Sixteen-residue-scale changes to a 68-residue minibinder, followed one candidate at a time

The target is a YraN family protein from Luteibacter; the sequence used may be only one domain of it.

Target sequence: MHENIRSTLARRVIGDRYEDAARLYLEDHGLRFVRANFLCRFGEVDLVMLEREVLVFIEVRYRRSGSYGGALASVTKAKQQRLISTAHVWFAAHPWDAGRPCRFDVMAFEGDTVEWVRGAFDA
Starting binder: MKIKEFADKLLEKKIKVLEKVLKDKENGIPFEAEKYGLKPKSKSANLIEKSNPEILKEVIKELKEELQ

Folding the sequences together gives this model.
Amino acid sequence: MHENIRSTLARRVIGDRYEDAARLYLEDHGLRFVRANFLCRFGEVDLVMLEREVLVFIEVRYRRSGSYGGALASVTKAKQQRLISTAHVWFAAHPWDAGRPCRFDVMAFEGDTVEWVRGAFDA
Amino acid sequence: MKIKEFADKLLEKKIKVLEKVLKDKENGIPFEAEKYGLKPKSKSANLIEKSNPEILKEVIKELKEELQ
Repeated sequence: MHENIRSTLARRVIGDRYEDAARLYLEDHGLRFVRANFLCRFGEVDLVMLEREVLVFIEVRYRRSGSYGGALASVTKAKQQRLISTAHVWFAAHPWDAGRPCRFDVMAFEGDTVEWVRGAFDA
Repeated sequence: MKIKEFADKLLEKKIKVLEKVLKDKENGIPFEAEKYGLKPKSKSANLIEKSNPEILKEVIKELKEELQ
């Protein structure tokens, strides 16, 4: 149990670093921060941001070596569905956001590069 | 600024927070997430609160090695 707490904390701090970097990157590109780490029973969304009137749900990925496909390829269909389900929970919990257009973005960090796929998949 | 340099600066900041928590725990100071700029009841804050000083020392060491 102690080793699980240690490794979980270390990985979360390392992962939080890239979520923080993604947030600042997106803010520098004109998006406004709404929420980090929105969690429900169906899944978790790393970042929720606003680009003008569009509510943007963002999955943040980190790869240390060797890329296979692009940022979208790193997000499985199962994860895509969990993100879609989590977005539905968001709208139920935030009624005044109802009617806003939304989209799902993926950001992947690899070394010194970032790939940002806007509208990576549809609900 | 390169993405890695930026991410490393953020990691350094988080290490300093953990070092402060470690020092406070060693001195018997009760944990309060807001004191360290952490969101109360977040997963990170809960994990840090449950971590004894030995776990925190090991985490800090691992994070510093990540910077190298």

The structures, and the direction of every binding change below, were computed and never confirmed by measurement.

1. The first candidate, K39Q/K43M/V59Y, was compared with the starting design as the reference. Flag on K39Q/K43M/V59Y: possible affinity loss, by prediction, so the reference stayed. In the reference, binder K39 (loop) and K43 (helix 2) sat near target R35 and R12, like charges in both cases, while V59 (helix 3) packed against target R6, L9 and A10. The model gave no trustworthy placement for the variant, so its new contacts can't be read. Perhaps tyrosine was too large for the space V59 filled.

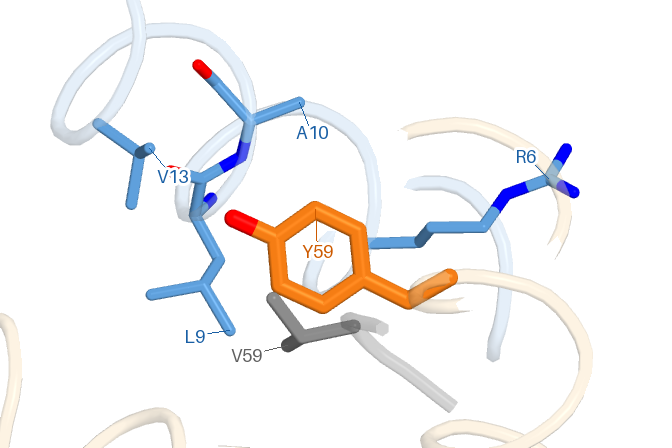
The V59Y change, with the old side chain in gray, the new one in orange and target residues R6, L9, A10 and V13 in blue. Here and below, any dashes link polar atoms that lie close in one sampled model; the text follows the consensus of the predictions, so the two can differ.

2. Next came A7E/D8Q/I55E, two changes in helix 1 and one in helix 3. The A7E/D8Q/I55E variant looked, in the predictions, like a worse binder than the reference, which was kept. Binder A7 had packed on target R17 and Y18, D8 had formed a salt bridge with R17, and I55 had rested on H2, I5 and R6. No reliable pose replaced these contacts. One likely cost is D8's negative charge, which glutamine can't supply to R17.

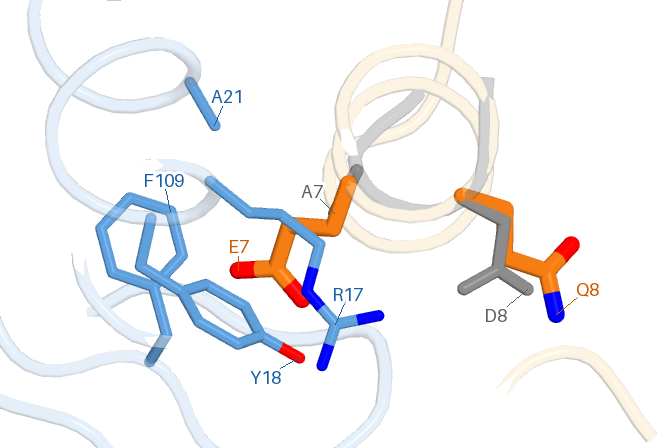
The A7E and D8Q changes, laid onto the earlier design's pose, with target residues R17, Y18, A21 and F109.

3. L10M/L11I/K14P put all three changes in helix 1. The interface with the target after L10M/L11I/K14P was predicted to be plausibly less stable, and the reference stood. Binder L10 had packed on target D20 and A21, L11 on R17, and K14 on V13 and D16, with a salt bridge to D20. The variant's contacts could not be resolved. Proline is a poor fit inside a helix and carries no charge for D20, so K14P is a reasonable suspect, though not an isolated one.

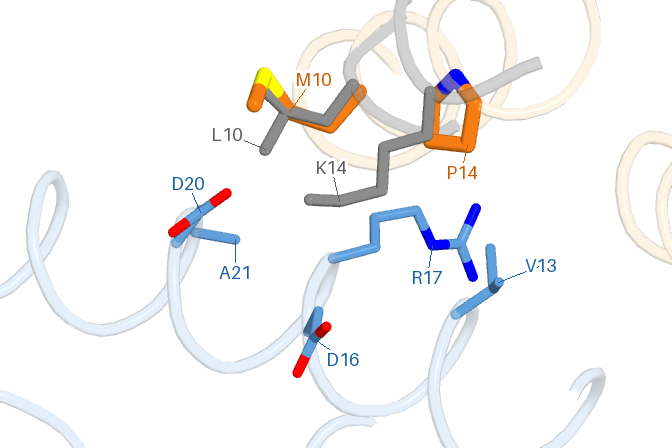
The L10M and K14P changes, with target residues V13, D16, R17, D20 and A21.

4. K4H/V59M/E62W touched helix 1 once and helix 3 twice. The K4H/V59M/E62W variant, modelled in complex with the target, was seemingly a weaker binder, so nothing carried forward. Binder K4 had packed on target D112, V59 on R6, L9 and A10, and E62 had formed a salt bridge with R6. What the new side chains touch is unknown, because the model didn't settle on a pose. Tryptophan at 62 has no negative charge to offer R6, which may have contributed.

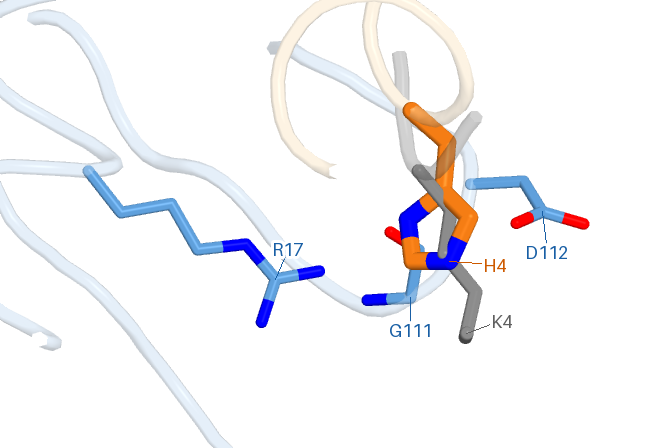
The K4H change, with target residues R17, G111 and D112.

5. A7Q/L11F/K14R returned to helix 1. With A7Q/L11F/K14R applied, contact with the target should weaken, according to the predictions, and the reference held. The old contacts were binder A7 on target R17 and Y18, L11 on R17, and K14 on V13 and D16 plus its salt bridge to D20. Again there was no dependable pose to compare. Arginine keeps lysine's positive charge, so charge at position 14 doesn't explain the drop, and the trial can't say which change caused it.

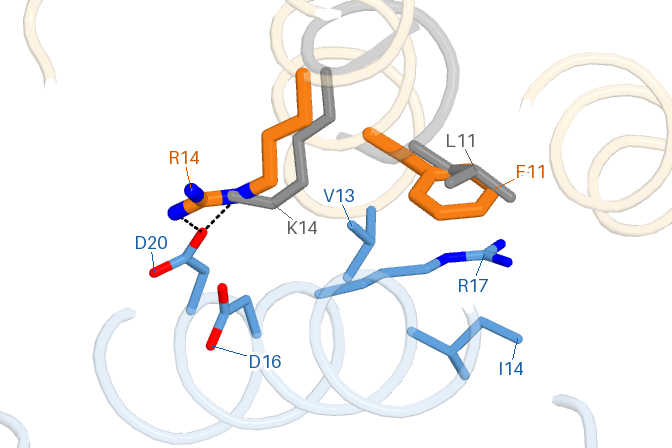
The K14R and L11F changes, with target residues V13, I14, D16, R17 and D20.

6. D8N/L11I/L47K combined two helix 1 changes with one in helix 2. Flag on D8N/L11I/L47K: possible affinity loss, as predicted, with the reference unchanged. Binder D8 had its salt bridge with target R17, L11 packed on R17 too, and L47 lay on T8 and L9. The variant's own contacts stayed undefined. Lysine places a charge where a greasy side chain had met L9, and asparagine gives up the charge facing R17; either could have hurt.

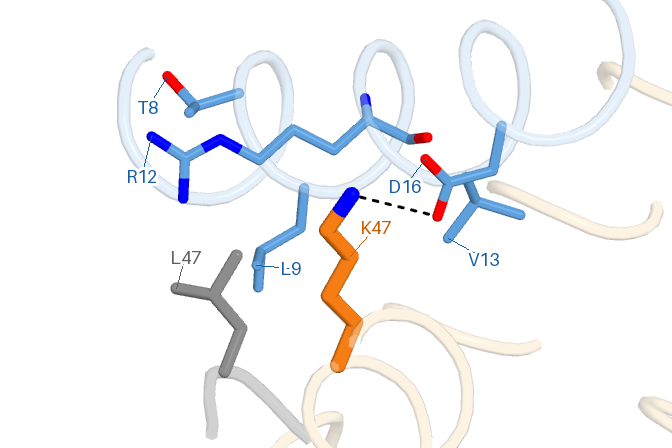
The L47K change, with target residues T8, L9, R12, V13 and D16.

7. F6L/A7L/S42T changed two neighbors in helix 1 and one loop residue. The F6L/A7L/S42T variant looked, in the predictions, like a far better binder than the reference, and it became the new one. Binder L6 kept F6's packing on target A21 and L24, and L7 kept A7's on R17 and Y18. Residue 42 had no steady target contact before or after. L10 picked up L24, while K2 lost D112. Leucine's larger nonpolar surface at position 7 probably helped, but the three changes weren't separated.

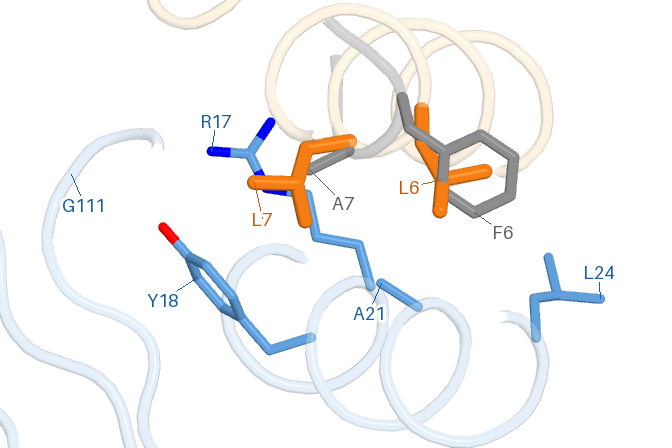
The A7L and F6L changes, with target residues R17, Y18, A21, L24 and G111.

8. I3L/L10F/K39E was built on that new reference. The interface with the target after I3L/L10F/K39E was predicted to be plausibly more stable, and these changes were carried forward as well. Binder L3 kept target F109 and D112 but lost V114. F10 held D20, A21 and L24 and added R17. At position 39, a lysine close to R35 gave way to a glutamate that packed on it and formed a salt bridge. T42 also reached N37, K43 reached L39, and E62 reached A10. Swapping repulsion for attraction at R35 is a plausible contributor.

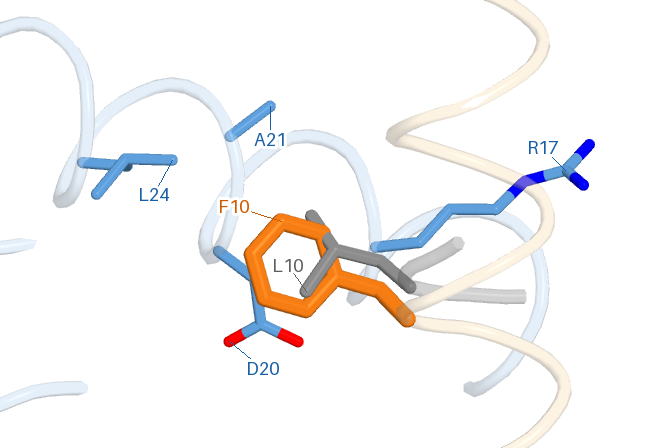
The L10F change, with target residues R17, D20, A21 and L24.

9. L6R/E39K/L47M reversed the charge at 39 and altered helices 1 and 2. The L6R/E39K/L47M variant, modelled in complex with the target, was seemingly a far weaker binder, so the reference stayed. Binder R6 kept target L24 but lost A21, and K39 lost its steady contact with R35. M47 still packed on T8 and L9. F10 gained D16 and E66 gained R17, but L11 lost R17 and K14 lost both D16 and R17. A charged side chain among A21 and L24, plus the missing salt bridge, may account for much of this.

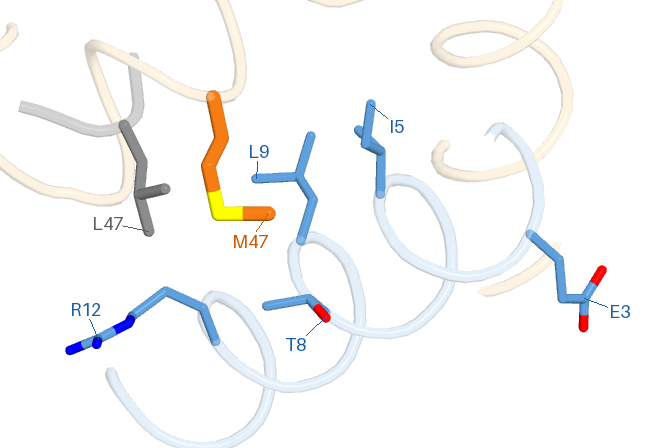
The L47M change, with target residues E3, I5, T8, L9 and R12.

10. T42K/S51M/I55S altered two loop residues and one in helix 3. With T42K/S51M/I55S applied, contact with the target should weaken, the predictions said, and the reference was kept. That is less obvious from the contacts. Binder K42 gained salt bridges with target D16 and E19 and a hydrogen bond to N37, and M51 packed on I5, R6 and L9. However, S55 kept only R6 and lost I5, K43 lost L39, and E39 lost R35 altogether. The new contacts perhaps didn't repay the loss of that salt bridge.

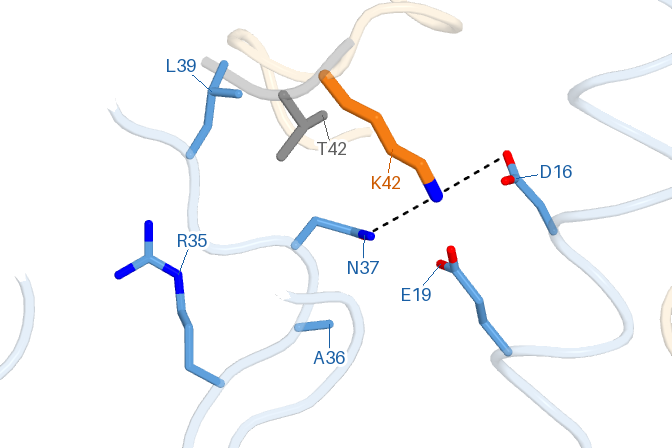
The T42K change, with target residues D16, E19, R35, A36, N37 and L39.

11. K14R/L22A/L63A placed two changes in helix 1 and one in helix 3. Flag on K14R/L22A/L63A: possible affinity gain, by prediction, and it became the reference. Binder R14 kept its salt bridge with target D20 and added one with D16, though it no longer packed on V13 or R17. Residue 22 had no steady target contact either way. A63 only grazed V13 and I14, where L63 had packed. L11 and L18 now reached V13, while I55 lost I5. The second acidic partner for R14 is a likely benefit, not a proven one.

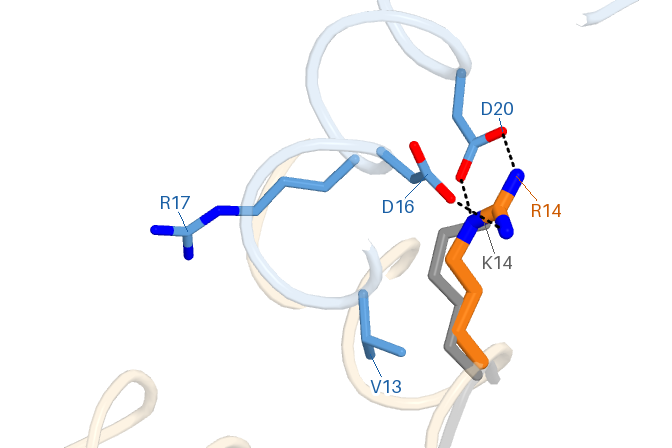
The K14R change, with target residues V13, D16, R17 and D20.

12. L11I/K43L/L47F worked on helices 1 and 2. The L11I/K43L/L47F variant looked, in the predictions, like a far worse binder than the reference, which remained. Binder L11 had packed on target V13 and R17, K43 on R12 and L39 despite its like charge near R12, and L47 on I5, T8 and L9. With no believable pose for the variant, the contacts don't explain the size of the drop. All three replacements are nonpolar, so greasiness alone was evidently not enough.

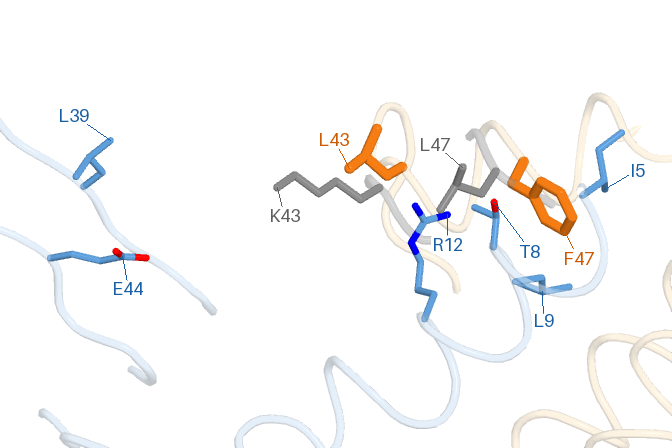
The L47F and K43L changes, with target residues I5, T8, L9, R12, L39 and E44.

13. F10Y/L56I/E62Q paired a helix 1 change with two in helix 3. The interface with the target after F10Y/L56I/E62Q was predicted to be plausibly less stable, leaving the reference in place. Binder Y10 kept target R17, D20 and A21 but lost L24. Residue 56 went from a glancing touch on L9 to none, and Q62 made only light contact with R6, A10 and I14 where E62 had packed on A10. V59 gained V13, and K43 moved out of R12's reach. Tyrosine's polar hydroxyl may suit L24 less than phenylalanine does.

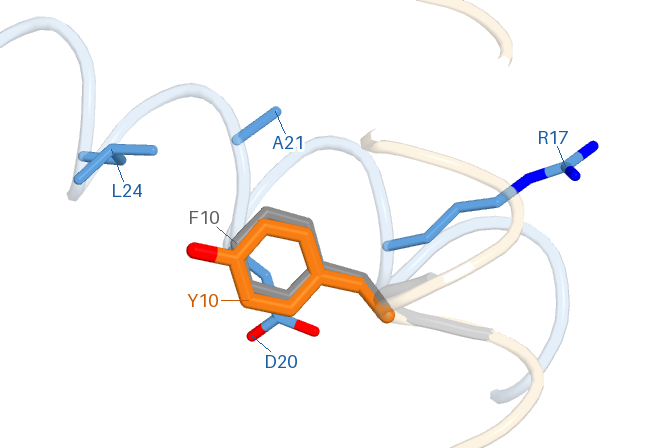
The F10Y change, with target residues R17, D20, A21 and L24.

14. L11V/R14W/I55L changed helix 1 twice and helix 3 once. The L11V/R14W/I55L variant, modelled in complex with the target, was seemingly a far weaker binder, and the reference stayed. Binder L11 had packed on target V13 and R17, R14 had salt bridges with D16 and D20, and I55 had packed on R6. The replacements' contacts couldn't be determined. Tryptophan carries no positive charge for the two aspartates, probably a real cost.

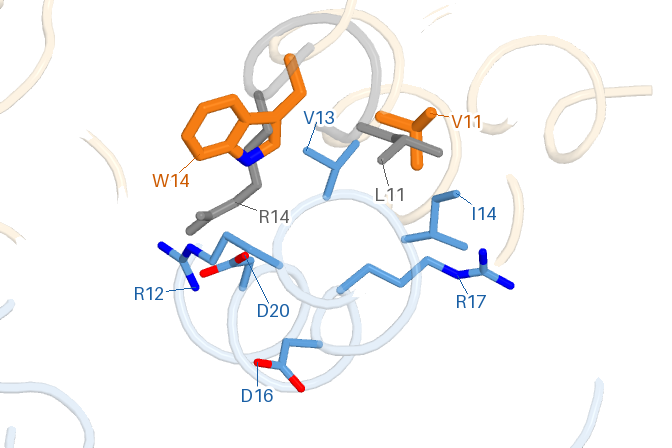
The R14W and L11V changes, with target residues R12, V13, I14, D16, R17 and D20.

15. L6Q/L7I/E39N revisited helix 1 and the loop. With L6Q/L7I/E39N applied, contact with the target should weaken, as predicted, so the reference held. Binder Q6 kept target L24 but lost A21. I7 kept R17 and Y18 and even added A21 and F109, and L3 gained T113. N39, though, only brushed R35. Losing the negative charge opposite R35 plausibly outweighed the extra packing.

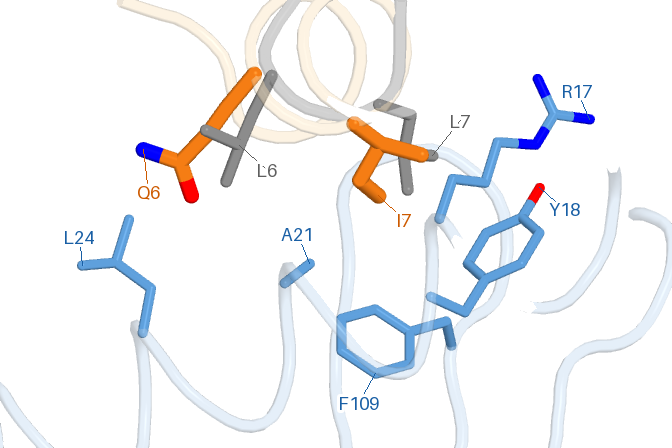
The L7I and L6Q changes, with target residues R17, Y18, A21, L24 and F109.

16. F10K/E39S/E66L changed helix 1, the loop and helix 3. Flag on F10K/E39S/E66L: possible affinity loss, predicted to be large, and the reference was not replaced. Binder F10 had packed on target R17, D20, A21 and L24, E39 had its salt bridge with R35, and E66 packed on I14 and paired with R17. No pose for the variant could be relied on. Removing two negative charges that faced arginines probably mattered, but the shares can't be divided.

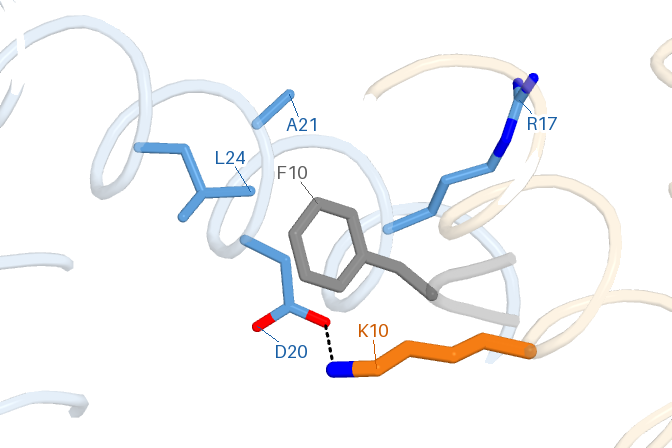
The F10K change, with target residues R17, D20, A21 and L24.

The best design overall was therefore the reference set by K14R/L22A/L63A, which also carries F6L/A7L/S42T and I3L/L10F/K39E. It was predicted to bind far better than the starting design.

Final binder: MKLKELLDKFLEKRIKVLEKVAKDKENGIPFEAEKYGLEPKTKSANLIEKSNPEILKEVIKEAKEELQ

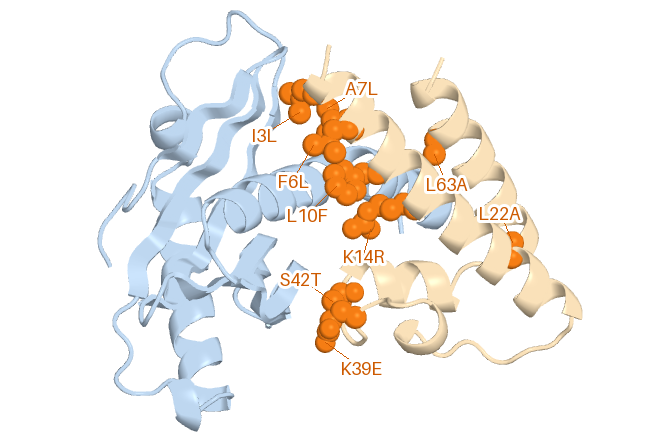
The whole final complex, with the target in pale blue, the binder in pale orange and the side chains that differ from the start as orange spheres.

As for what this target wants, the predictions favor a greasy helix 1 face: leucine at 3, 6 and 7 and phenylalanine at 10, against target F109, A21, L24, Y18 and the flank of R17. Polar or charged residues at 6, 7 and 10 all came out worse, always in company with other changes. Leucine at 11 and 47 is best left alone, since even nonpolar swaps there sat in losing candidates.

Charge should oppose the target's. Keep acids at 8, 39, 58 and 66 for target R17, R35 and R6, and a base at 14 for D16 and D20. Arginine at 14 appeared in one losing and one winning candidate, so its value depends on its company. Lysine at 43 is an exception worth keeping: it sits near R12, yet both nonpolar replacements lost.

In helix 3, keep V59, I55 and E62, as every replacement tried there fell in a weaker candidate. Avoid proline in helix 1, and don't trade the E39 salt bridge for new contacts elsewhere.